The target is the ferric uptake regulation protein from Clostridia.

Target sequence: MDTNNILKLKELKVTKARKEILEIFLEKKDTSLNAEEIFSICRRSGENINLSTVYRTLDIFLEKEILDKFILENGVSVYKIHKKTHKHILECDICHKEVEVPCPLKQIEEIVREKTGFTLTEHSLKMKGVCDNCKK

Starting binder sequence: NQEEYLFALQVVRSAERLVFRQYQRKLRRSSSSMYRRYYQNVLRYLRQAMRKYRRKIRVQRRKVRRLRRRLGLPPLNQ

Modelled complex:
Amino acid sequence: MDTNNILKLKELKVTKARKEILEIFLEKKDTSLNAEEIFSICRRSGENINLSTVYRTLDIFLEKEILDKFILENGVSVYKIHKKTHKHILECDICHKEVEVPCPLKQIEEIVREKTGFTLTEHSLKMKGVCDNCKK
Amino acid sequence: NQEEYLFALQVVRSAERLVFRQYQRKLRRSSSSMYRRYYQNVLRYLRQAMRKYRRKIRVQRRKVRRLRRRLGLPPLNQ
């Protein structure tokens, strides 16, 4: 799916700045980038974009769930393509039936995102036990 | 910035504590051995996480206090 389609799907007007910034993230999929790195990449490609436009674009992409925002220990904010999946699974040791359970980390993540704008790092828990049907 | 990081750490620990209490109630109400074991594991994980974040908050709070003193800003008191 190209940048134009992603922007239209998220109900965003297609602008050159939005296309350029989104393309950088799509090329670097699993890489976290800060605003200065995005700015530098844009300037090297010949774009006359200022840093404030980068920040405004990043904020819009956060609001539209195109990006996630993280904060590093040194206080620097970084951005990364949004990931949606977060699951916890219980597996029976005998019949190997798997049951998806509510994730305590998802609830924490939602609270953190709402109050701070940052995404908590994804964690998956897979735990085992014996289901009531197999208990004897 | 450093104060933004401190705030984020504090929110994480508060959220961990809220969810911890919820899972304590789930454990008390559950009779399924599989779900009880799951709740116990979640509580153990959250207890460790809350200890880790308490330490992180303590360290970061000291960093912010030092920075504010250097800049002549009011003490961190919120």
């Amino acid at each position: 799916m190209d940048t134009n389609n992603i922007l239209k799907l998220k109900e965003l007007k297609v602008t050159k700045a939005r296309k350029e910034i989104l393309e950088i993230f799509l090329e670097k999929k699993d890489t976290s980038l800060n605003a200065e790195e995005i700015f530098s990449i844009c300037r090297r490609s010949g774009e006359n974009i200022n840093l404030s436009t980068v920040y405004r674009t990043l904020d819009i992409f956060l609001e539209k769930e195109i990006l996630d925002k993280f904060i590093l220990e040194n206080g620097v904010s970084v951005y990364k393509i949004h990931k949606k999946t977060h699951k916890h699974i219980l597996e029976c040791d005998i019949c190997h039936k798997e049951v998806e359970v509510p994730c305590p980390l998802k609830q924490i993540e939602e609270i953190v995102r709402e109050k701070t704008g940052f995404t908590l790092t994804e964690h998956s828990l897979k735990m085992k036990g014996v289901c009531d049907n197999c208990k004897k | 910035n450093q104060e933004e990081y401190l705030f984020a750490l504090q929110v994480v620990r508060s959220a961990e504590r809220l969810v911890f209490r919820q899972y304590q109630r789930k454990l008390r109400r559950s009779s399924s051995s599989m779900y009880r074991r799951y709740y116990q594991n979640v509580l153990r994980y959250l207890r460790q996480a809350m200890r880790k974040y308490r330490r992180k908050i303590r360290v970061q709070r000291r960093k912010v206090r030092r920075l504010r003193r250097r800049l002549g800003l009011p003490p961190l008191n919120q």

All structures and binding outcomes here are computed predictions, not laboratory measurements.

Problem: The starting binder is the first reference. How does it fare with lysine in place of Tyr5, leucine in place of Val19 and phenylalanine in place of Asn41? On the target, Tyr5 touches Ile71, Leu72 and Glu73; Val19 meets Pro104, Gln107 and Ile108; and Asn41 meets Met127.

Solution: The variant ranks worse and cannot be placed reliably on the target. Losing a ring or crowding the other two sites could be responsible.

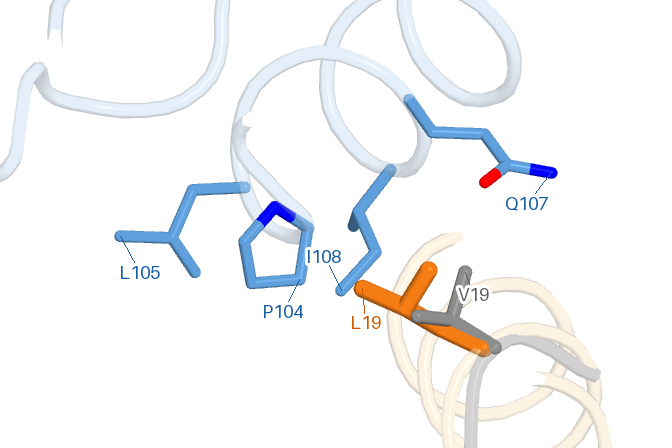
Leucine (orange) in place of Val19 (gray), overlaid on the reference pose beside target Pro104, Gln107 and Ile108 (blue). Throughout, dashed lines are the polar contacts of just the one model drawn; the text follows the consensus of the predictions, so the two can differ.

Problem: What if the binder has phenylalanine in place of Glu4 and methionine in place of Tyr5? Both original residues touch target Ile71, and Glu4 also reaches target Phe118.

Solution: The pair is expected to reduce affinity. The modelled complex is uncertain, but perhaps a neighboring ring cannot substitute for one at position 5.

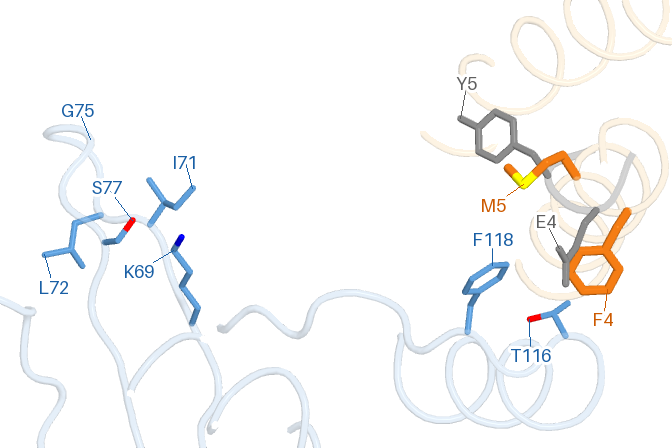
Phenylalanine and methionine in place of Glu4 and Tyr5, near target Ile71 and Phe118.

Problem: How does methionine in place of Tyr5 do alongside glutamine in place of Leu18 and arginine in place of Ser33? Leu18 grazes target Ile111, and Ser33 hydrogen-bonds to target Lys135.

Solution: This is a poorer predicted binder, with no dependable contacts to show which mutation matters.

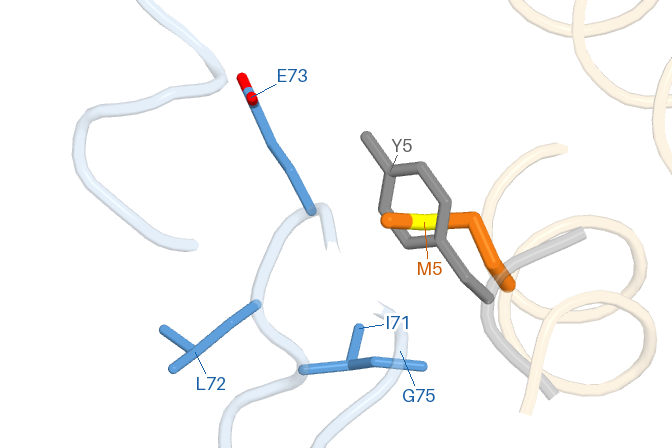
Methionine in place of Tyr5, near target Ile71, Leu72 and Glu73.

Problem: What follows from tyrosine in place of Phe7, threonine in place of Glu16 and serine in place of Asn41? The originals touch target Thr116, Ile108 and Met127, respectively.

Solution: The mutations are predicted to be harmless but bring no gain, so the reference stays. Each new residue keeps its predecessor's partner, suggesting some tolerance at these sites.

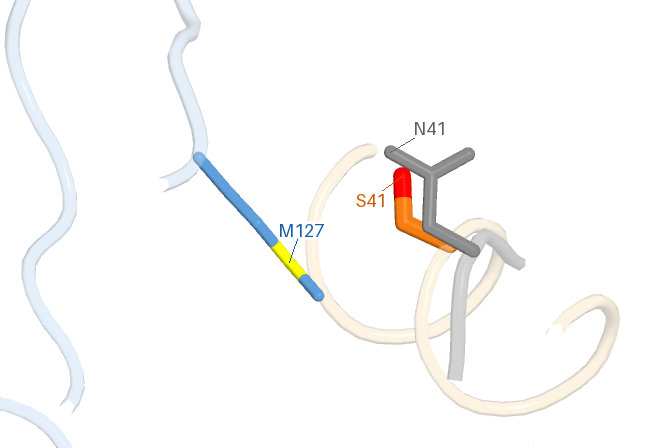
Serine in place of Asn41, beside target Met127.

Problem: What about tryptophan in place of Glu16 and phenylalanine in place of Tyr38? Glu16 touches target Ile108. Tyr38 rests against target Leu90, Val101 and Met127 and hydrogen-bonds to the target backbone at Pro102.

Solution: The design ranks worse, and its placement is uncertain. Tryptophan may be too bulky, or the tyrosine hydroxyl may be missed.

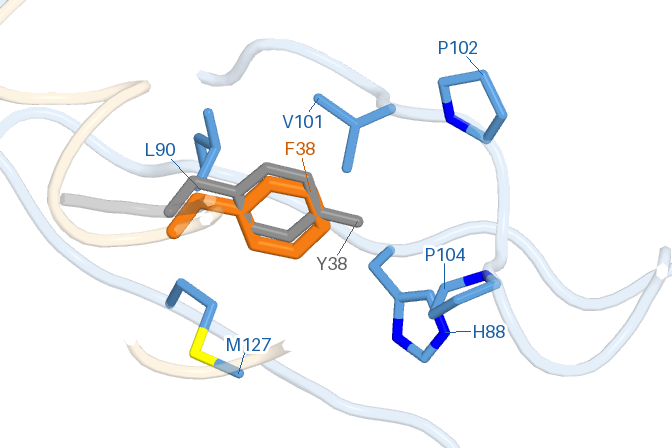
Phenylalanine in place of Tyr38, near target Leu90, Pro102 and Met127.

Problem: This round puts phenylalanine in place of Val11, leucine in place of Ala15 and valine in place of Leu18. Along a target helix, Val11 meets Val112, Lys115 and Thr116, Ala15 meets Ile108 and Ile111, and Leu18 brushes Ile111. What happens?

Solution: Predicted affinity falls, and no reliable complex emerges. Larger side chains at 11 and 15 may hold the helices apart.

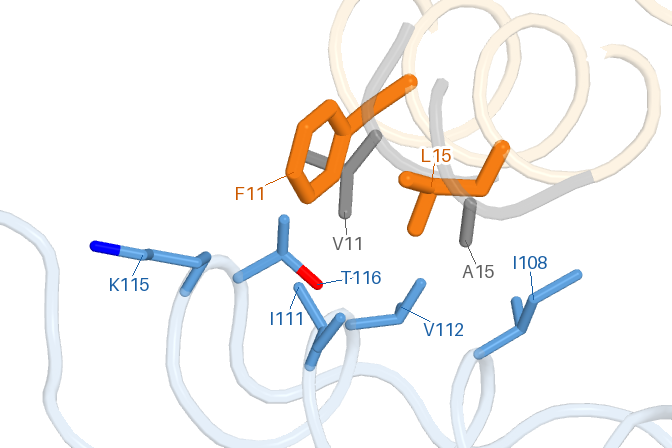
Phenylalanine and leucine in place of Val11 and Ala15, facing target Ile108, Ile111 and Val112.

Problem: What comes of phenylalanine in place of Tyr5, valine in place of Phe7 and asparagine in place of Lys56? Tyr5 lies against target Ile71 through Glu73, Phe7 touches target Thr116, and Lys56 forms a salt bridge with target Glu73.

Solution: The combination is predicted to be harmful. Its contacts are unclear, though losing the salt bridge or the ring at 7 is a plausible cost.

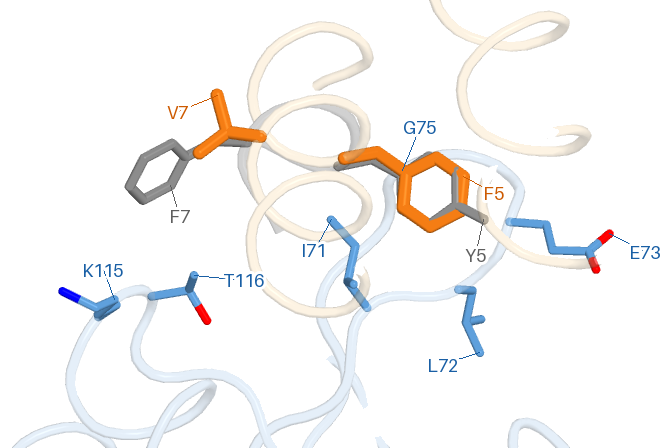
Phenylalanine and valine in place of Tyr5 and Phe7, near target Ile71, Glu73 and Thr116.

Problem: And if phenylalanine in place of Tyr5 comes with serine in place of Asn1, whose backbone hydrogen-bonds to that of target Gly75?

Solution: The ranking is about the same, and the reference stands. Ser1 keeps the backbone bond, and Phe5 still covers target Ile71, Leu72 and Glu73. The hydroxyl at 5 thus seems dispensable, which points to the other mutations in the previous round.

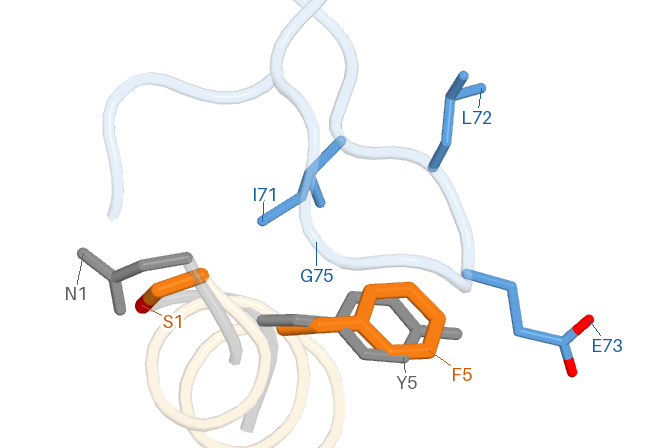
Phenylalanine and serine in place of Tyr5 and Asn1, near target Ile71, Glu73 and Gly75.

Problem: How does the binder respond to histidine in place of Val19 and glutamine in place of Tyr45? Val19 sits among target Pro104, Gln107 and Ile108, while Tyr45 touches target Leu105.

Solution: It ranks worse, without a trustworthy placement. Polar replacements probably suit this largely hydrophobic patch poorly.

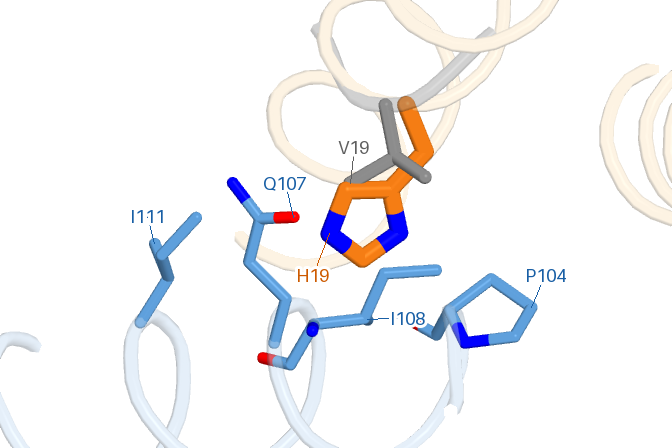
Histidine in place of Val19, overlaid on the reference pose near target Pro104, Gln107 and Ile108.

Problem: Consider arginine in place of Tyr5, asparagine in place of Val42 and leucine in place of Gln60. Tyr5 covers target Ile71 through Glu73, Val42 touches target Pro104, and Gln60 skims target Glu73. What is the effect?

Solution: Affinity is expected to drop. The geometry is uncertain, but the mutations at 5 and 42 both put strongly polar groups where hydrophobic packing may be needed.

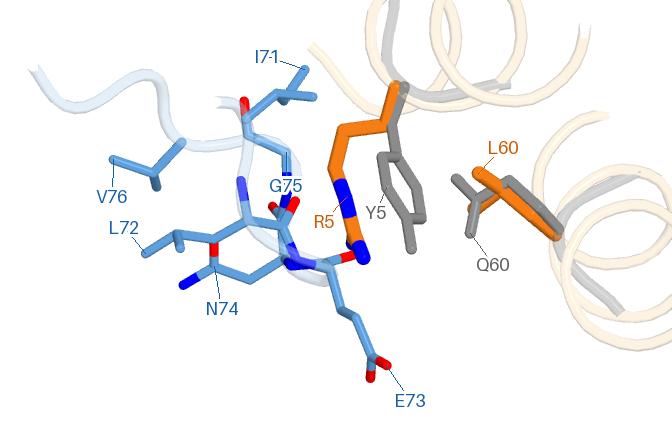
Arginine and leucine in place of Tyr5 and Gln60, overlaid on the reference pose near target Ile71 and Glu73.

Problem: What about threonine in place of Val12, lysine in place of Met34 and serine in place of Asn41? Val12 touches target Val112 and Leu120; Met34 touches target Leu90, Val130 and Cys131; and Asn41 touches target Met127.

Solution: This design ranks better and becomes the reference, carrying all three mutations forward. The new residues keep the same partners, while binder Val42 gains target Met127 and binder Tyr45 gains target Leu125. Threonine resembles valine in shape, and lysine's hydrocarbon stem can pack much as methionine does. The binder's second helix may settle closer, though no single mutation can be credited.

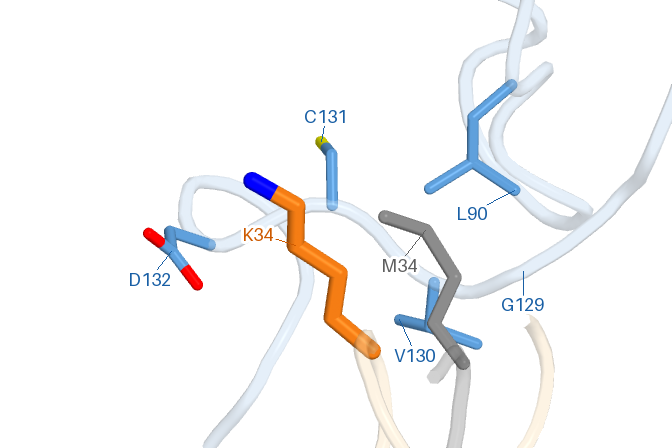
Lysine in place of Met34, near target Leu90, Val130 and Cys131.

Problem: How does this reference fare with histidine in place of Phe7 and tryptophan in place of Ala8? Phe7 rests on target Thr116, and Ala8 only grazes target Ile71, Thr116 and Phe118.

Solution: The pair is expected to enhance affinity greatly, and both mutations join the reference. Trp8 nestles against target Ile71, Val112, Thr116, Phe118 and Thr121, while His7 only brushes target Lys115 and Thr116. Elsewhere, Arg37 gains target Lys128 and Leu46 gains target Leu105, but Tyr23, Lys34 and Tyr38 lose target Pro104, Cys131 and Val101, respectively. The broad indole ring plausibly fills a mostly hydrophobic space that alanine leaves open, although neither mutation is tested alone.

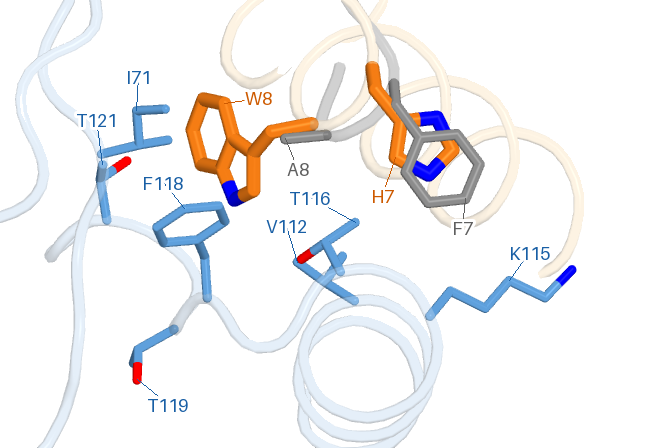
Tryptophan and histidine in place of Ala8 and Phe7, near target Ile71, Val112, Thr116 and Phe118.

Problem: What follows from isoleucine in place of Glu4, glutamate in place of Tyr35 and phenylalanine in place of Tyr53? Glu4 now touches target Phe118, Tyr35 meets target Lys135, and Tyr53 skims target Leu120 and Thr121.

Solution: The result is a far poorer predicted binder. No reliable contacts are available to explain why.

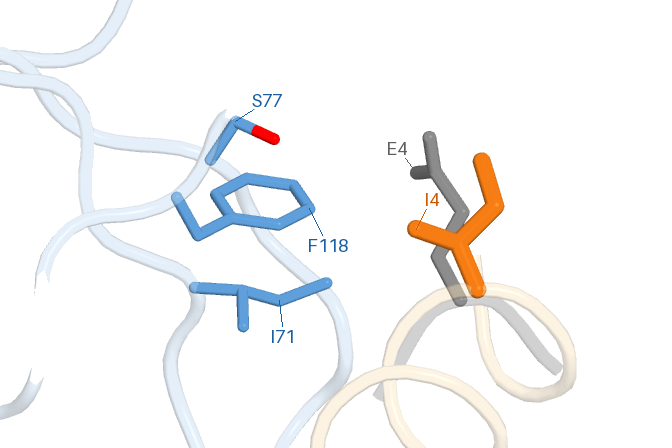
Isoleucine in place of Glu4, overlaid on the reference pose near target Ile71 and Phe118.

Problem: Take aspartate in place of Glu16, lysine in place of Leu18 and leucine in place of Val19. Glu16 touches target Ile108, Leu18 grazes target Gln107 and Ile111, and Val19 meets target Gln107 and Ile108. How does this rank?

Solution: It ranks far worse, with no clear binding arrangement. Leucine at 19 also appears in the first round, hinting that compact valine fits better, though other mutations accompany it each time.

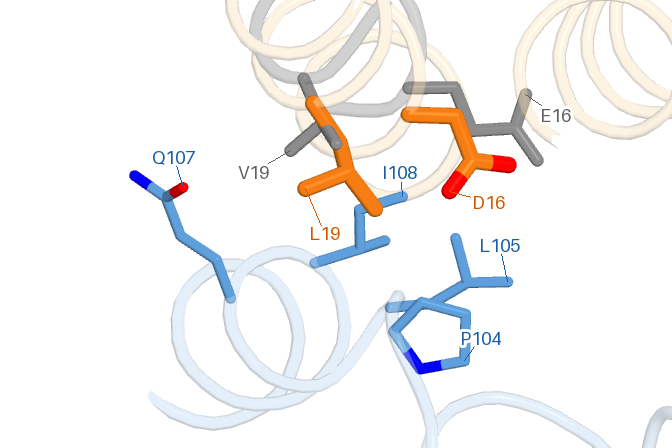
Leucine and aspartate in place of Val19 and Glu16, overlaid on the reference pose near target Gln107 and Ile108.

Problem: What happens with arginine in place of Tyr5 and leucine in place of Tyr45? The first tyrosine covers target Ile71 through Glu73, and the second covers target Leu105 and Leu125.

Solution: Predicted affinity falls sharply, and the binder's position becomes uncertain. Removing both rings may loosen the grip of both binder helices.

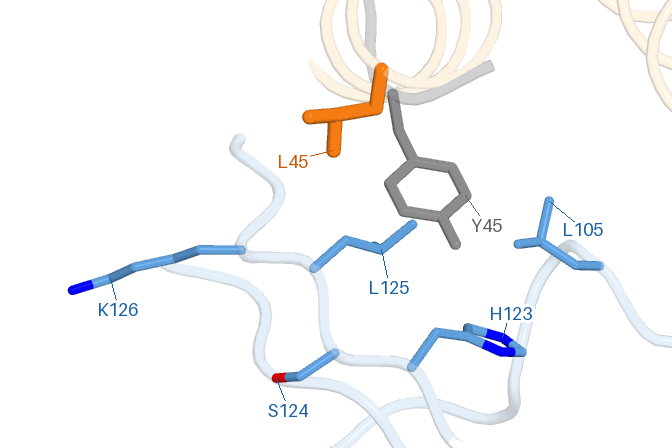
Leucine in place of Tyr45, overlaid on the reference pose near target Leu105 and Leu125.

Problem: What about leucine in place of Tyr5, leucine in place of Tyr23 and methionine in place of Leu46? Tyr5 lies along target Ile71 through Glu73, Tyr23 brushes target Pro104, and Leu46 touches target Leu105.

Solution: The set is predicted to be very harmful. There is no dependable complex to inspect, but hydrophobicity alone may not suffice at position 5.

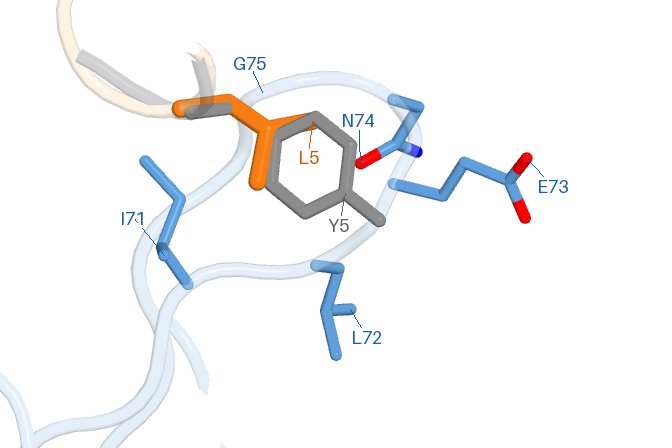
Leucine in place of Tyr5, overlaid on the reference pose near target Ile71, Leu72 and Glu73.

Problem: How does methionine in place of Tyr5 combine with tyrosine in place of Gln22? Tyr5 has the same partners as before, and Gln22 hydrogen-bonds to target Gln107.

Solution: The variant ranks far worse and cannot be positioned with confidence. It may sacrifice both ring packing and a hydrogen bond.

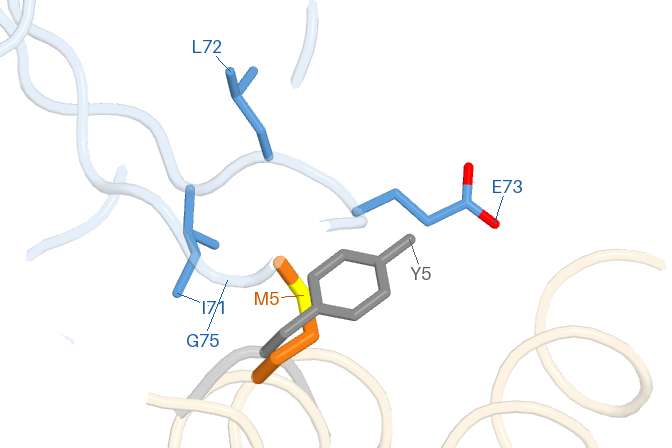
Methionine in place of Tyr5, overlaid on the reference pose near target Ile71, Leu72 and Glu73.

Problem: What comes of aspartate in place of Glu4, leucine in place of Ala15 and phenylalanine in place of Tyr45? Glu4 touches target Phe118, Ala15 faces target Ile108 and Ile111, and Tyr45 meets target Leu105 and Leu125.

Solution: These mutations are expected to reduce affinity greatly, and the new contacts are uncertain. Both variants with leucine at 15 lose ground, so crowding there is a reasonable suspicion.

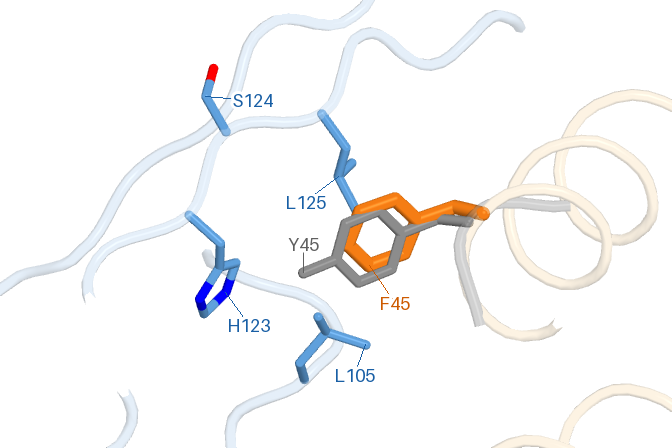
Phenylalanine in place of Tyr45, overlaid on the reference pose near target Leu105 and Leu125.

The best design overall carries His7, Trp8, Thr12, Lys34 and Ser41. It ranks far better than the start, and its interface is predicted with confidence.

Final binder sequence: NQEEYLHWLQVTRSAERLVFRQYQRKLRRSSSSKYRRYYQSVLRYLRQAMRKYRRKIRVQRRKVRRLRRRLGLPPLNQ

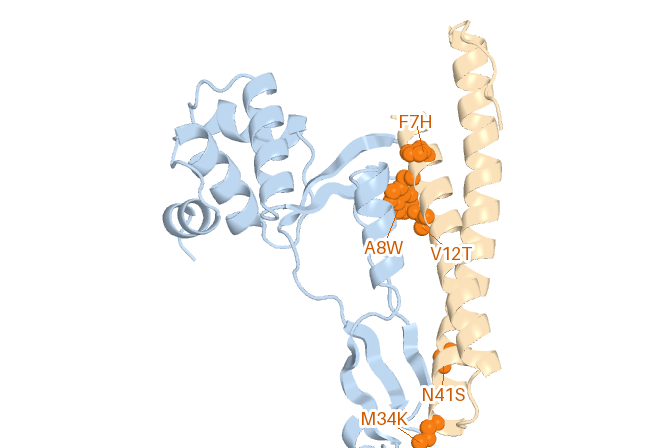
The final complex, with the target pale blue, the binder pale orange and side chains that differ from the start as orange spheres.

On the binder's first helix, the predictions favor tryptophan at 8, bridging target Ile71, Val112 and Phe118, and an aromatic ring at 5 against target Ile71 through Glu73. They favor compact residues at 11, 12, 15 and 19 along the target helix, with Gln22 hydrogen-bonding to target Gln107.

On the second helix, they favor hydrophobic packing by Tyr38, Val42, Tyr45 and Leu46 across target Pro104, Leu105, Leu125 and Met127. Polar contacts complete this face: Arg37 forms a salt bridge with target Asp93, despite the nearby positive charge of target Lys128, and both Ser41 and the Tyr38 backbone hydrogen-bond to that lysine's backbone.

The predictions disfavor nonaromatic residues at binder position 5, added bulk at 11, 15 or 19, and polar amides at 42 or 45. Because every round combines mutations, each of these preferences remains an inference.